The target is the glycine cleavage system H protein from Hexacorallia.

Target sequence: MACIVLRRAAGILPVTLRSAAGNIHKLQAQASRSYSLTRHLLGERKFTKEHEWVSVDNGIATVGVSNYAQEKLGDIVFVQMPEVGDHFDKDTEFGALESVKAASDLFLPLTGKISEINTSLEETPSLVNESPYDNGWIVKMEVENPSELDDLMDEKAYDDFLENIEN

Starting nanobody (VHH), numbered sequentially along the chain, as is the target: QVQLVESGGGLVQAGGSLRLSCAASGSISRFVLMGWYRQAPGKQREVVATSLSDGSTYYADSVKGRFTISRDNDKNTVDLQMNNLKPEDTADYYCRASMYGPGGKGYAYWGQGTQVTVSS

The two are predicted to dock like this:
Amino acid sequence: MACIVLRRAAGILPVTLRSAAGNIHKLQAQASRSYSLTRHLLGERKFTKEHEWVSVDNGIATVGVSNYAQEKLGDIVFVQMPEVGDHFDKDTEFGALESVKAASDLFLPLTGKISEINTSLEETPSLVNESPYDNGWIVKMEVENPSELDDLMDEKAYDDFLENIEN
Amino acid sequence: QVQLVESGGGLVQAGGSLRLSCAASGSISRFVLMGWYRQAPGKQREVVATSLSDGSTYYADSVKGRFTISRDNDKNTVDLQMNNLKPEDTADYYCRASMYGPGGKGYAYWGQGTQVTVSS
């Protein structure tokens, strides 16, 4: 039994921000559309202590790694993905990310069955670095037990978690 | 199906040299990455050096200038020449290789490890 690597350590992502003037008047309309996008990309994301994120829509979860994780790993050159149809319990290894300098196991945040893998990552693994929360997703899965989301960190709790761990 | 077999470990005096070799059994290599990791007692496994299929290489800062990774795609081997060894290089050394199979499924393999001990 090989002990594979290790988990990753710290980095954080500041969100983009802009000038305030016109933004204030657009805020409510933008907040409505932003609310919808945020539900899929930001406001619904939950995080594990192993730096995976998950976002659930209609019982299907999308799973990837945080911006912190991809920064610490460096440029990803290989993604180990499961097969569609594989079932995993929460917190069990389902895959791995590998850069030239590090490899990191991936742990599934929720119990369920893999419904889709991101086949673009075979040809373009750097999507994990370039777009960790969007095009760099790794698997989609059927959520077996939605209450498991209650054990995960929201974005604020995750940001606090990152400040507490030593780099 | 694929097996990685390391050789070349052993006991050496500080300042000495060793050459580790890793051979992958199987068909023609389609490995994306081959490389060497090490794990000292009580520490986490860390990268030592890696080689991508395009010939590019990476070295941990602690071994740059002393270690050289080389890869032979025809023989499916990856070697690590270790020069000017220090006691802190003492560890189990593991070969690793990663490749894609049909359908985009990724496979990663570890060797069983070879012990390197550097005495002062």

Every structure and binding outcome here is a computed prediction, and none has been measured.

## Candidate 1: Gly103Leu

The starting nanobody is the first template, the design against which a change is judged. Gly103, in its CDR3 loop, only grazes the target's Ile117. With Gly103Leu, the binder is predicted to bind less tightly. Leucine brushes target residues Ile117 and Thr119 without settling against either, so it may restrict the loop while burying little surface in return. The template keeps glycine.

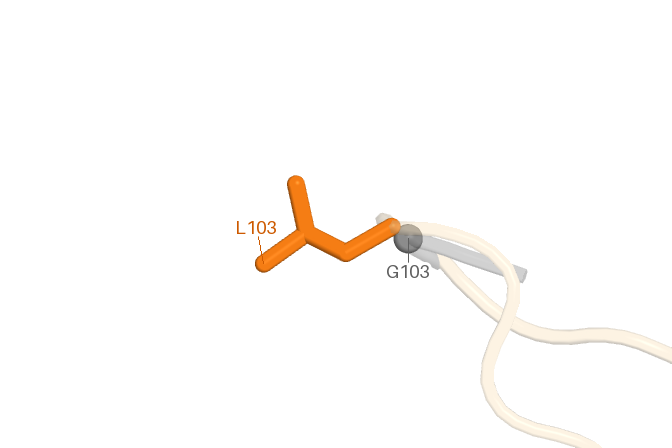
Gly103Leu, with no target residue near enough to draw; close-ups show old side chains in gray, new ones in orange and target residues in blue. Dashes in these pictures mark polar contacts in a single prediction; some don't hold up in repeat predictions, and the text doesn't count them.

## Candidate 2: Leu33Ile

The binder's Leu33, in CDR1, rests against the target's Glu98. Once the binder is modified through Leu33Ile, its predicted affinity rises. Isoleucine touches the same glutamate, so the contacts do not explain the gain, although branching closer to the backbone may give a better local fit. This candidate becomes the template.

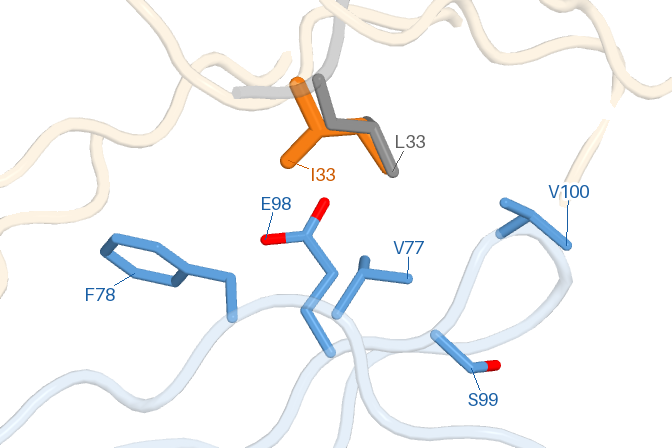
Leu33Ile beside target residues Val77, Phe78, Glu98, Ser99 and Val100.

## Candidate 3: Ser53Asn

Ser53, in the binder's CDR2, has no lasting contact with the target. If the binder takes on Ser53Asn, its predicted engagement is essentially preserved. Asparagine finds no partner either, as might be expected for an exchange of small polar residues outside the interface. Serine stays.

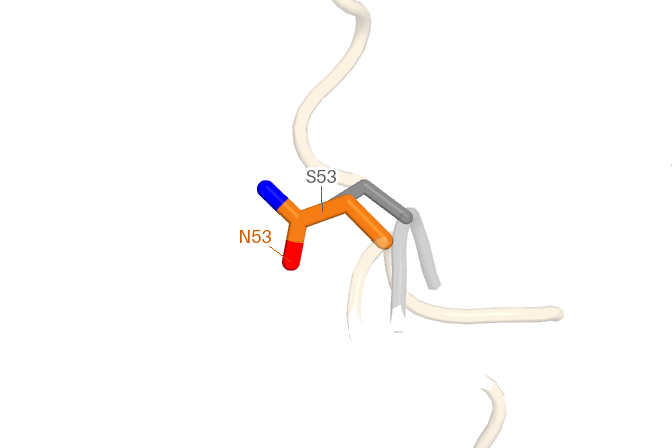
Ser53Asn, with no target residue within drawing range.

## Candidate 4: Thr50Gly and Met99Phe

The binder's Thr50, in CDR2, lies against the target's Val100 and hydrogen-bonds to its backbone, while Met99, in CDR3, skims the target's Phe78. With Thr50Gly and Met99Phe on the binder, predicted affinity increases relative to the template.

Gly50 gives up the threonine's contacts, and Phe99 still only skims Phe78, but other contacts rearrange. The binder's Ile33 now meets target Val77 and Phe78, and its framework Tyr37 hydrogen-bonds to target Glu98. Binder Leu52 leaves target Val77 and Val100, and binder Tyr58 leaves target Lys101. Removing the threonine side chain may let the surfaces settle differently, but neither change can be credited alone. Both enter the template.

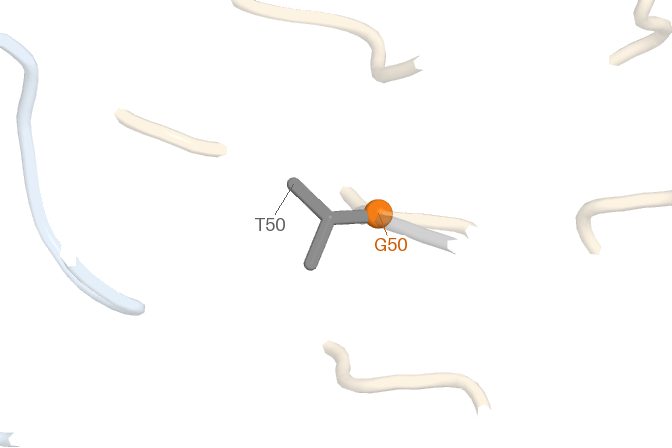
Thr50Gly, with the old binder laid onto the new pose and no target residue near enough to draw.

## Candidate 5: Tyr100Val and Gly104Ala

In CDR3, the binder's Tyr100 lies against target Phe78 and Glu122 and hydrogen-bonds to the backbone of target Val79. The binder's Gly104 lightly touches target Met81, Ile117 and Glu122. With Tyr100Val and Gly104Ala, the binder is predicted to bind far less tightly, and no reliable pose emerges. Valine has neither tyrosine's reach nor its hydroxyl, a plausible cause, although this pair cannot separate the two changes. The template stands.

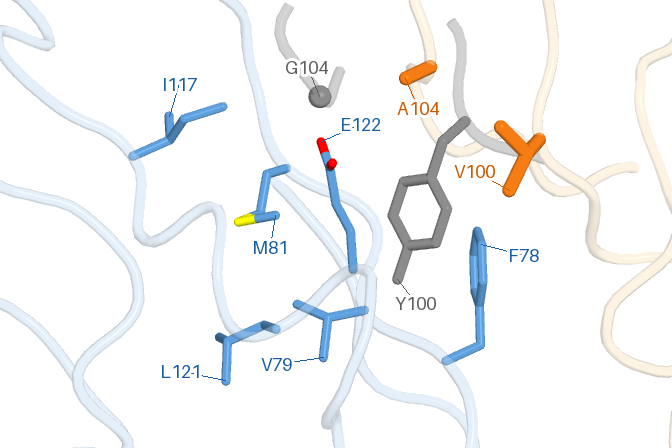
Tyr100Val and Gly104Ala among target residues Phe78, Val79, Met81, Ile117, Leu121 and Glu122.

## Candidate 6: Val32Leu

The binder's Val32, in CDR1, sits against the target's Phe78. When Val32Leu is introduced, predicted affinity falls sharply. Leucine contacts target Val77 instead. In the binder's framework, Tyr37 loses target Ala102, and Val47 loses both its contact with target Val100 and its backbone hydrogen bond to target Lys101. A single extra carbon seems enough to unseat distant parts of the interface, so valine is retained.

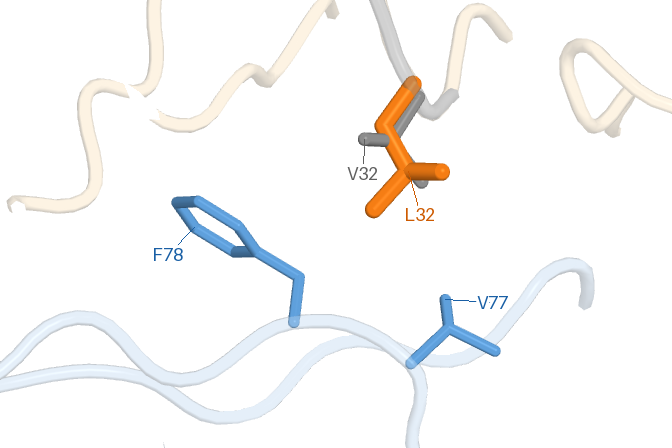
Val32Leu near target Val77 and Phe78, with the old binder laid onto the new pose.

## Candidate 7: Tyr58Val and Ser98Tyr

The binder's Tyr58, in CDR2, covers target Val77 and Val100. Its Ser98, in CDR3, touches target Phe78 and hydrogen-bonds to target Glu98. If the binder takes on Tyr58Val and Ser98Tyr, its engagement will likely be severely impaired. The complex cannot be modelled with confidence. One change removes a ring from a hydrophobic patch and the other puts a ring where a small hydrogen-bonding residue fits, so either could be responsible. Neither is kept.

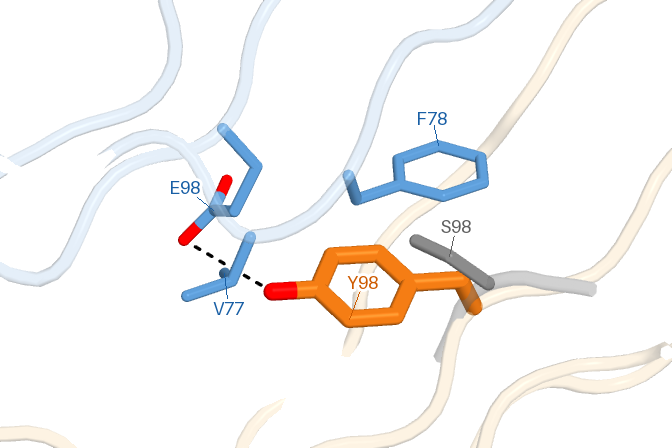
Ser98Tyr beside target residues Val77, Phe78 and Glu98.

## Candidate 8: Arg96Tyr and Tyr100Phe

The binder's Arg96, in CDR3, lies against target Glu98 and forms a salt bridge with it. Binder Tyr100 holds target Phe78, Glu122 and the Val79 backbone. With Arg96Tyr and Tyr100Phe, predicted affinity drops far below that of the template, and the binder has no dependable placement. The pair removes a positive charge and the hydroxyl that presumably bonds to Val79, but their shares of the loss are unknown. The template is unchanged.

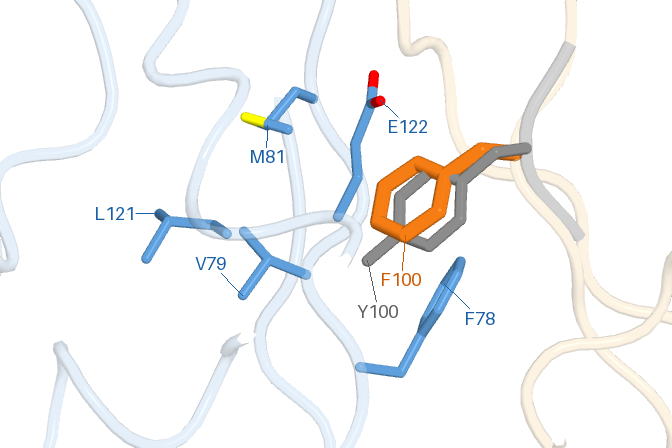
Tyr100Phe with target residues Phe78, Val79, Met81, Leu121 and Glu122.

## Candidate 9: Tyr100Lys and Gly104Lys

Both binder positions border the target's Glu122, Tyr100 closely and Gly104 lightly, and the tyrosine also engages target Phe78 and Val79. With Tyr100Lys and Gly104Lys, the binder appears in the prediction to bind much less tightly.

Lys100 hydrogen-bonds to the backbone of target Glu122, and Lys104 forms a salt bridge with target Glu123. Binder Leu52 also reaches target Val100, and binder Lys105 bonds to the backbone of target Pro82. However, the tyrosine's hold on Phe78 and Val79 is gone, binder Ile33 leaves Phe78, and binder Val47 releases target Val100 and Lys101. The new, probably exposed polar contacts seem a poor exchange for these, and both lysines are discarded.

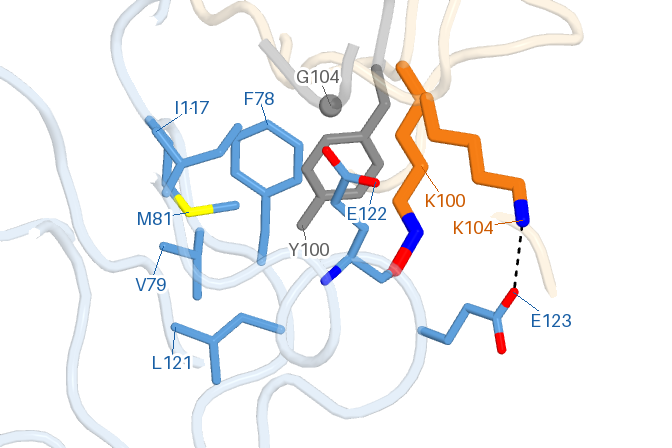
Tyr100Lys and Gly104Lys near target residues including Phe78, Val79, Glu122 and Glu123.

## Candidate 10: Tyr100Gly and Gly103Arg

The binder's Tyr100 spans target Phe78, Val79 and Glu122, whereas its Gly103 just brushes target Ile117 and Thr119. When the binder is modified through Tyr100Gly and Gly103Arg, its predicted affinity falls steeply, and no trustworthy pose is found. Losing the entire tyrosine side chain is a likely cause, but leucine was already unfavorable at 103, and arginine may add to the harm. The template remains.

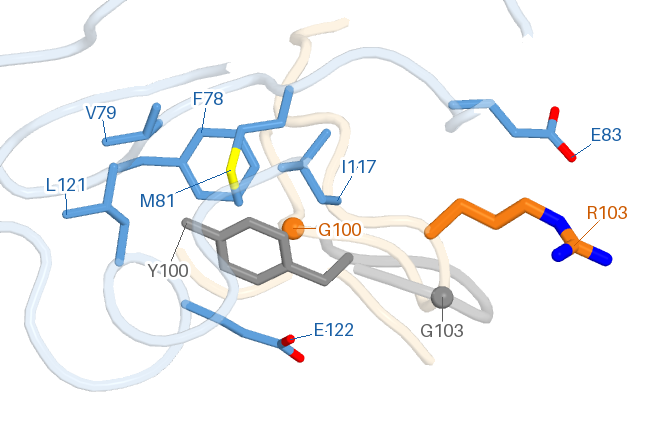
Tyr100Gly and Gly103Arg, laid onto the earlier pose, near target residues including Phe78, Val79, Glu83, Ile117 and Glu122.

## Candidate 11: Gly104Ala

The binder's Gly104, which grazes target Met81, Ile117 and Glu122, now changes alone. If the binder takes on Gly104Ala, its engagement will likely be preserved. Alanine nestles against target Thr119 and Glu122, so there seems to be room for a methyl group but little reward. This tolerance points to Tyr100Val as the damaging change in candidate 5. The template keeps glycine.

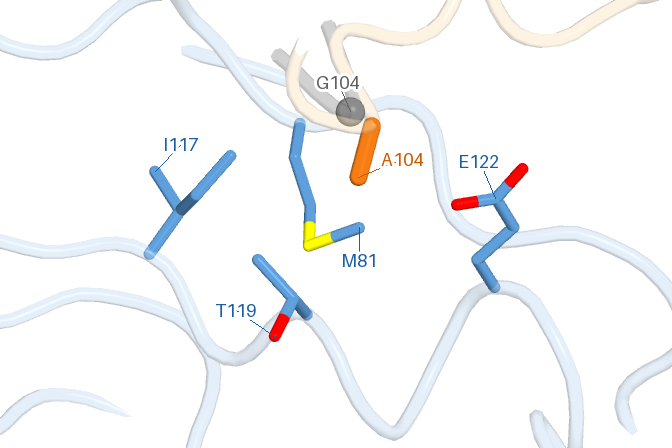
Gly104Ala beside target residues Met81, Ile117, Thr119 and Glu122.

## Candidate 12: Tyr100Leu

Here the binder's Tyr100, the partner of target Phe78, Val79 and Glu122, is the only residue changed. With Tyr100Leu, predicted affinity is greatly decreased relative to the template.

Leucine keeps only Phe78, and the pose shifts. Binder Leu52 and Tyr58 pick up target Val100 and Lys101, respectively, but binder Ile33, Tyr37 and Val47 lose target Phe78, Ala102 and Val100, in that order. Hydrophobic character alone is apparently insufficient at this position, and tyrosine stays.

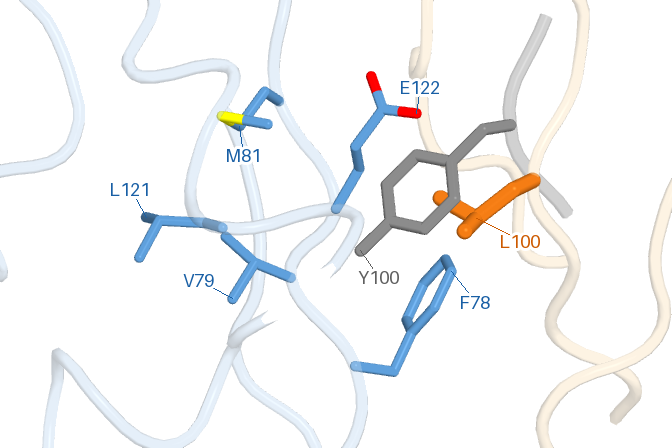
Tyr100Leu with target residues Phe78, Val79, Met81, Leu121 and Glu122.

## Candidate 13: Arg30Ser

Arg30, in the binder's CDR1, makes no persistent contact with the target. With Arg30Ser, the binder is predicted to bind more tightly. Serine makes none either, so the contacts offer no explanation, though an indirect effect on the loop is possible. This candidate becomes the template.

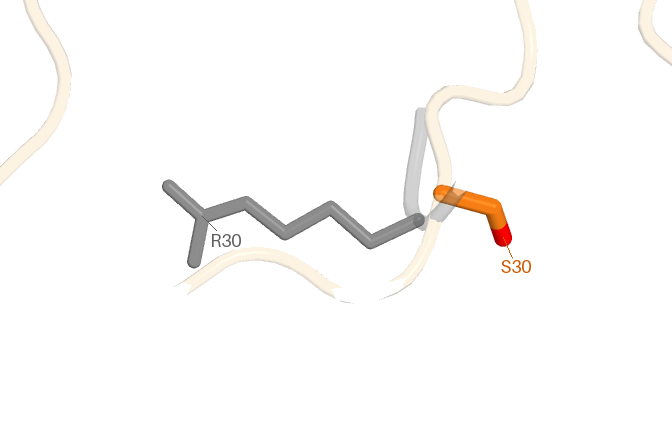
Arg30Ser, with no target residue close enough to show.

## Candidate 14: Tyr58Asn

The binder's Tyr58 lies across target Val77 and Val100. After modification through Tyr58Asn, predicted affinity falls a long way. Asparagine touches Val100 and hydrogen-bonds to its backbone, but loses Val77. The pose moves: binder Ile33 trades target Phe78 for Glu98, and binder Val47 parts from target Val100 and Lys101. A small amide probably cannot replace a ring that covers both valines. The change is dropped.

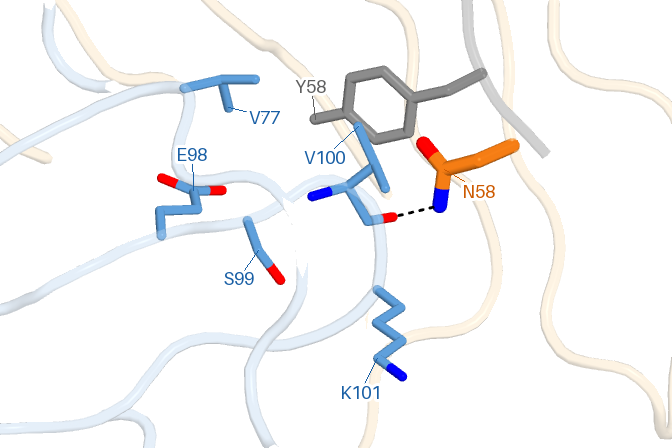
Tyr58Asn beside target residues Val77, Glu98, Ser99, Val100 and Lys101.

## Candidate 15: Phe99Gln and Tyr107Gln

The binder's Phe99 and Tyr107, both in CDR3, make glancing contact with target Phe78, and Tyr107 also with target Gln80. If the binder takes on Phe99Gln and Tyr107Gln, its engagement will likely be impaired. The glutamines keep the same faint contacts, leaving the loss unexplained. One or both rings may help support the loop, and both are retained.

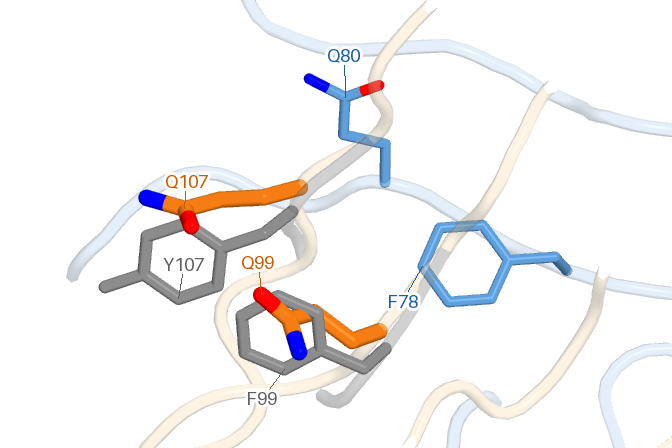
Phe99Gln and Tyr107Gln near target Phe78 and Gln80.

## Candidate 16: Tyr100Trp

The binder's Tyr100 combines packing against target Phe78 and Glu122 with a hydrogen bond to the target's Val79 backbone. With Tyr100Trp, predicted affinity is far lower than the template's. Tryptophan touches target Phe78, Val79, Met81 and Glu122, a broader footprint, but the hydrogen bond is missing. The site seems to need tyrosine's particular shape and polar tip more than extra aromatic surface. The template keeps tyrosine.

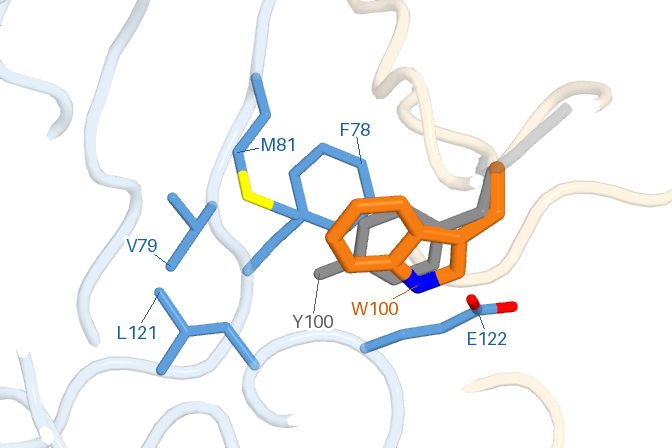
Tyr100Trp among target residues Phe78, Val79, Met81, Leu121 and Glu122.

## Candidate 17: Ile33Leu and Phe99Pro

The binder's Ile33 rests against target Val77 and Phe78, and its Phe99 skims Phe78. With Ile33Leu and Phe99Pro, the binder is predicted to bind far less tightly and finds no convincing pose. Leucine reverses an earlier gain, while proline constrains the backbone and may distort CDR3 between binder Ser98 and Tyr100. The two effects cannot be separated, and neither change is adopted.

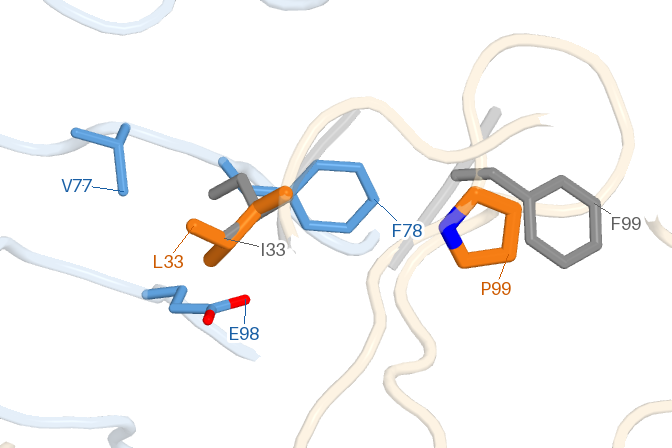
Ile33Leu and Phe99Pro, laid onto the earlier pose, with target Val77, Phe78 and Glu98.

## Candidate 18: Tyr58Trp

The binder's Tyr58 bridges target Val77 and Val100. When the binder is modified through Tyr58Trp, its predicted affinity falls markedly. Tryptophan leaves both valines for target Lys101. Binder Leu52 gains target Val100, but binder Ile33 slips from target Phe78 to Glu98, and binder Tyr37 loses target Glu98 and Ala102. Since smaller asparagine also fared poorly, the site probably selects for a ring of tyrosine's size. The template stands.

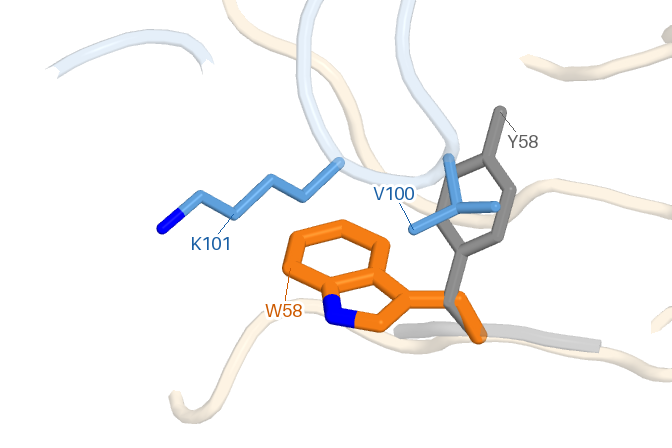
Tyr58Trp near target Val100 and Lys101, with the old binder laid onto the new pose.

## What the target asks of a binder

The best design is candidate 13, which carries Arg30Ser, Leu33Ile, Thr50Gly and Met99Phe. It is predicted to bind far better than the starting nanobody, with a confidently modelled interface.

Final sequence: QVQLVESGGGLVQAGGSLRLSCAASGSISSFVIMGWYRQAPGKQREVVAGSLSDGSTYYADSVKGRFTISRDNDKNTVDLQMNNLKPEDTADYYCRASFYGPGGKGYAYWGQGTQVTVSS

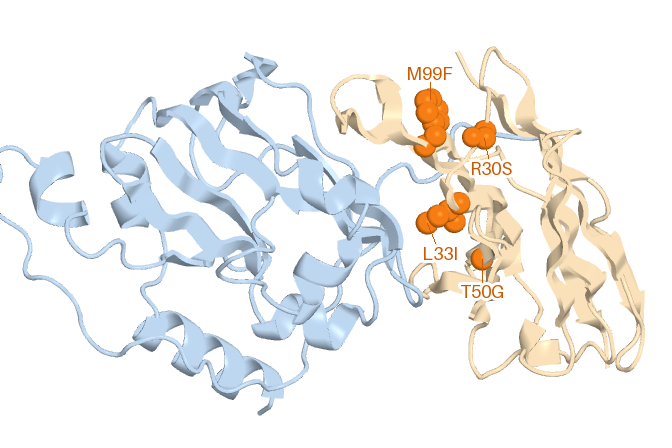
The final complex, with the target in pale blue, the binder in pale orange and side chains that differ from the start as orange spheres.

The predictions favor closely fitted hydrophobic side chains over the target's Val77, Phe78 and Val100: valine at binder position 32, isoleucine at 33 and tyrosine at 58. They also favor tyrosine at binder position 100, which pairs ring packing with a hydrogen bond to the target's Val79 backbone. Every candidate that replaces either tyrosine fares far worse.

Polar contacts surround this core in the model. Target Glu98 takes a salt bridge from binder Arg96 and hydrogen bonds from binder Tyr37 and Ser98, and target Glu83 pairs with binder Lys105. Binder Val47 and Gly106 form backbone hydrogen bonds with target Lys101 and Met81, respectively. These contacts look worth preserving, although none of these binder residues is changed alone.

Elsewhere on the binder, the predictions favor serine at 30 and, as a pair, glycine at 50 with phenylalanine at 99. They tolerate asparagine at 53 and alanine at 104. They argue against added bulk at 32, 58, 100 or 103, and against trading the fitted core for new contacts at its edge.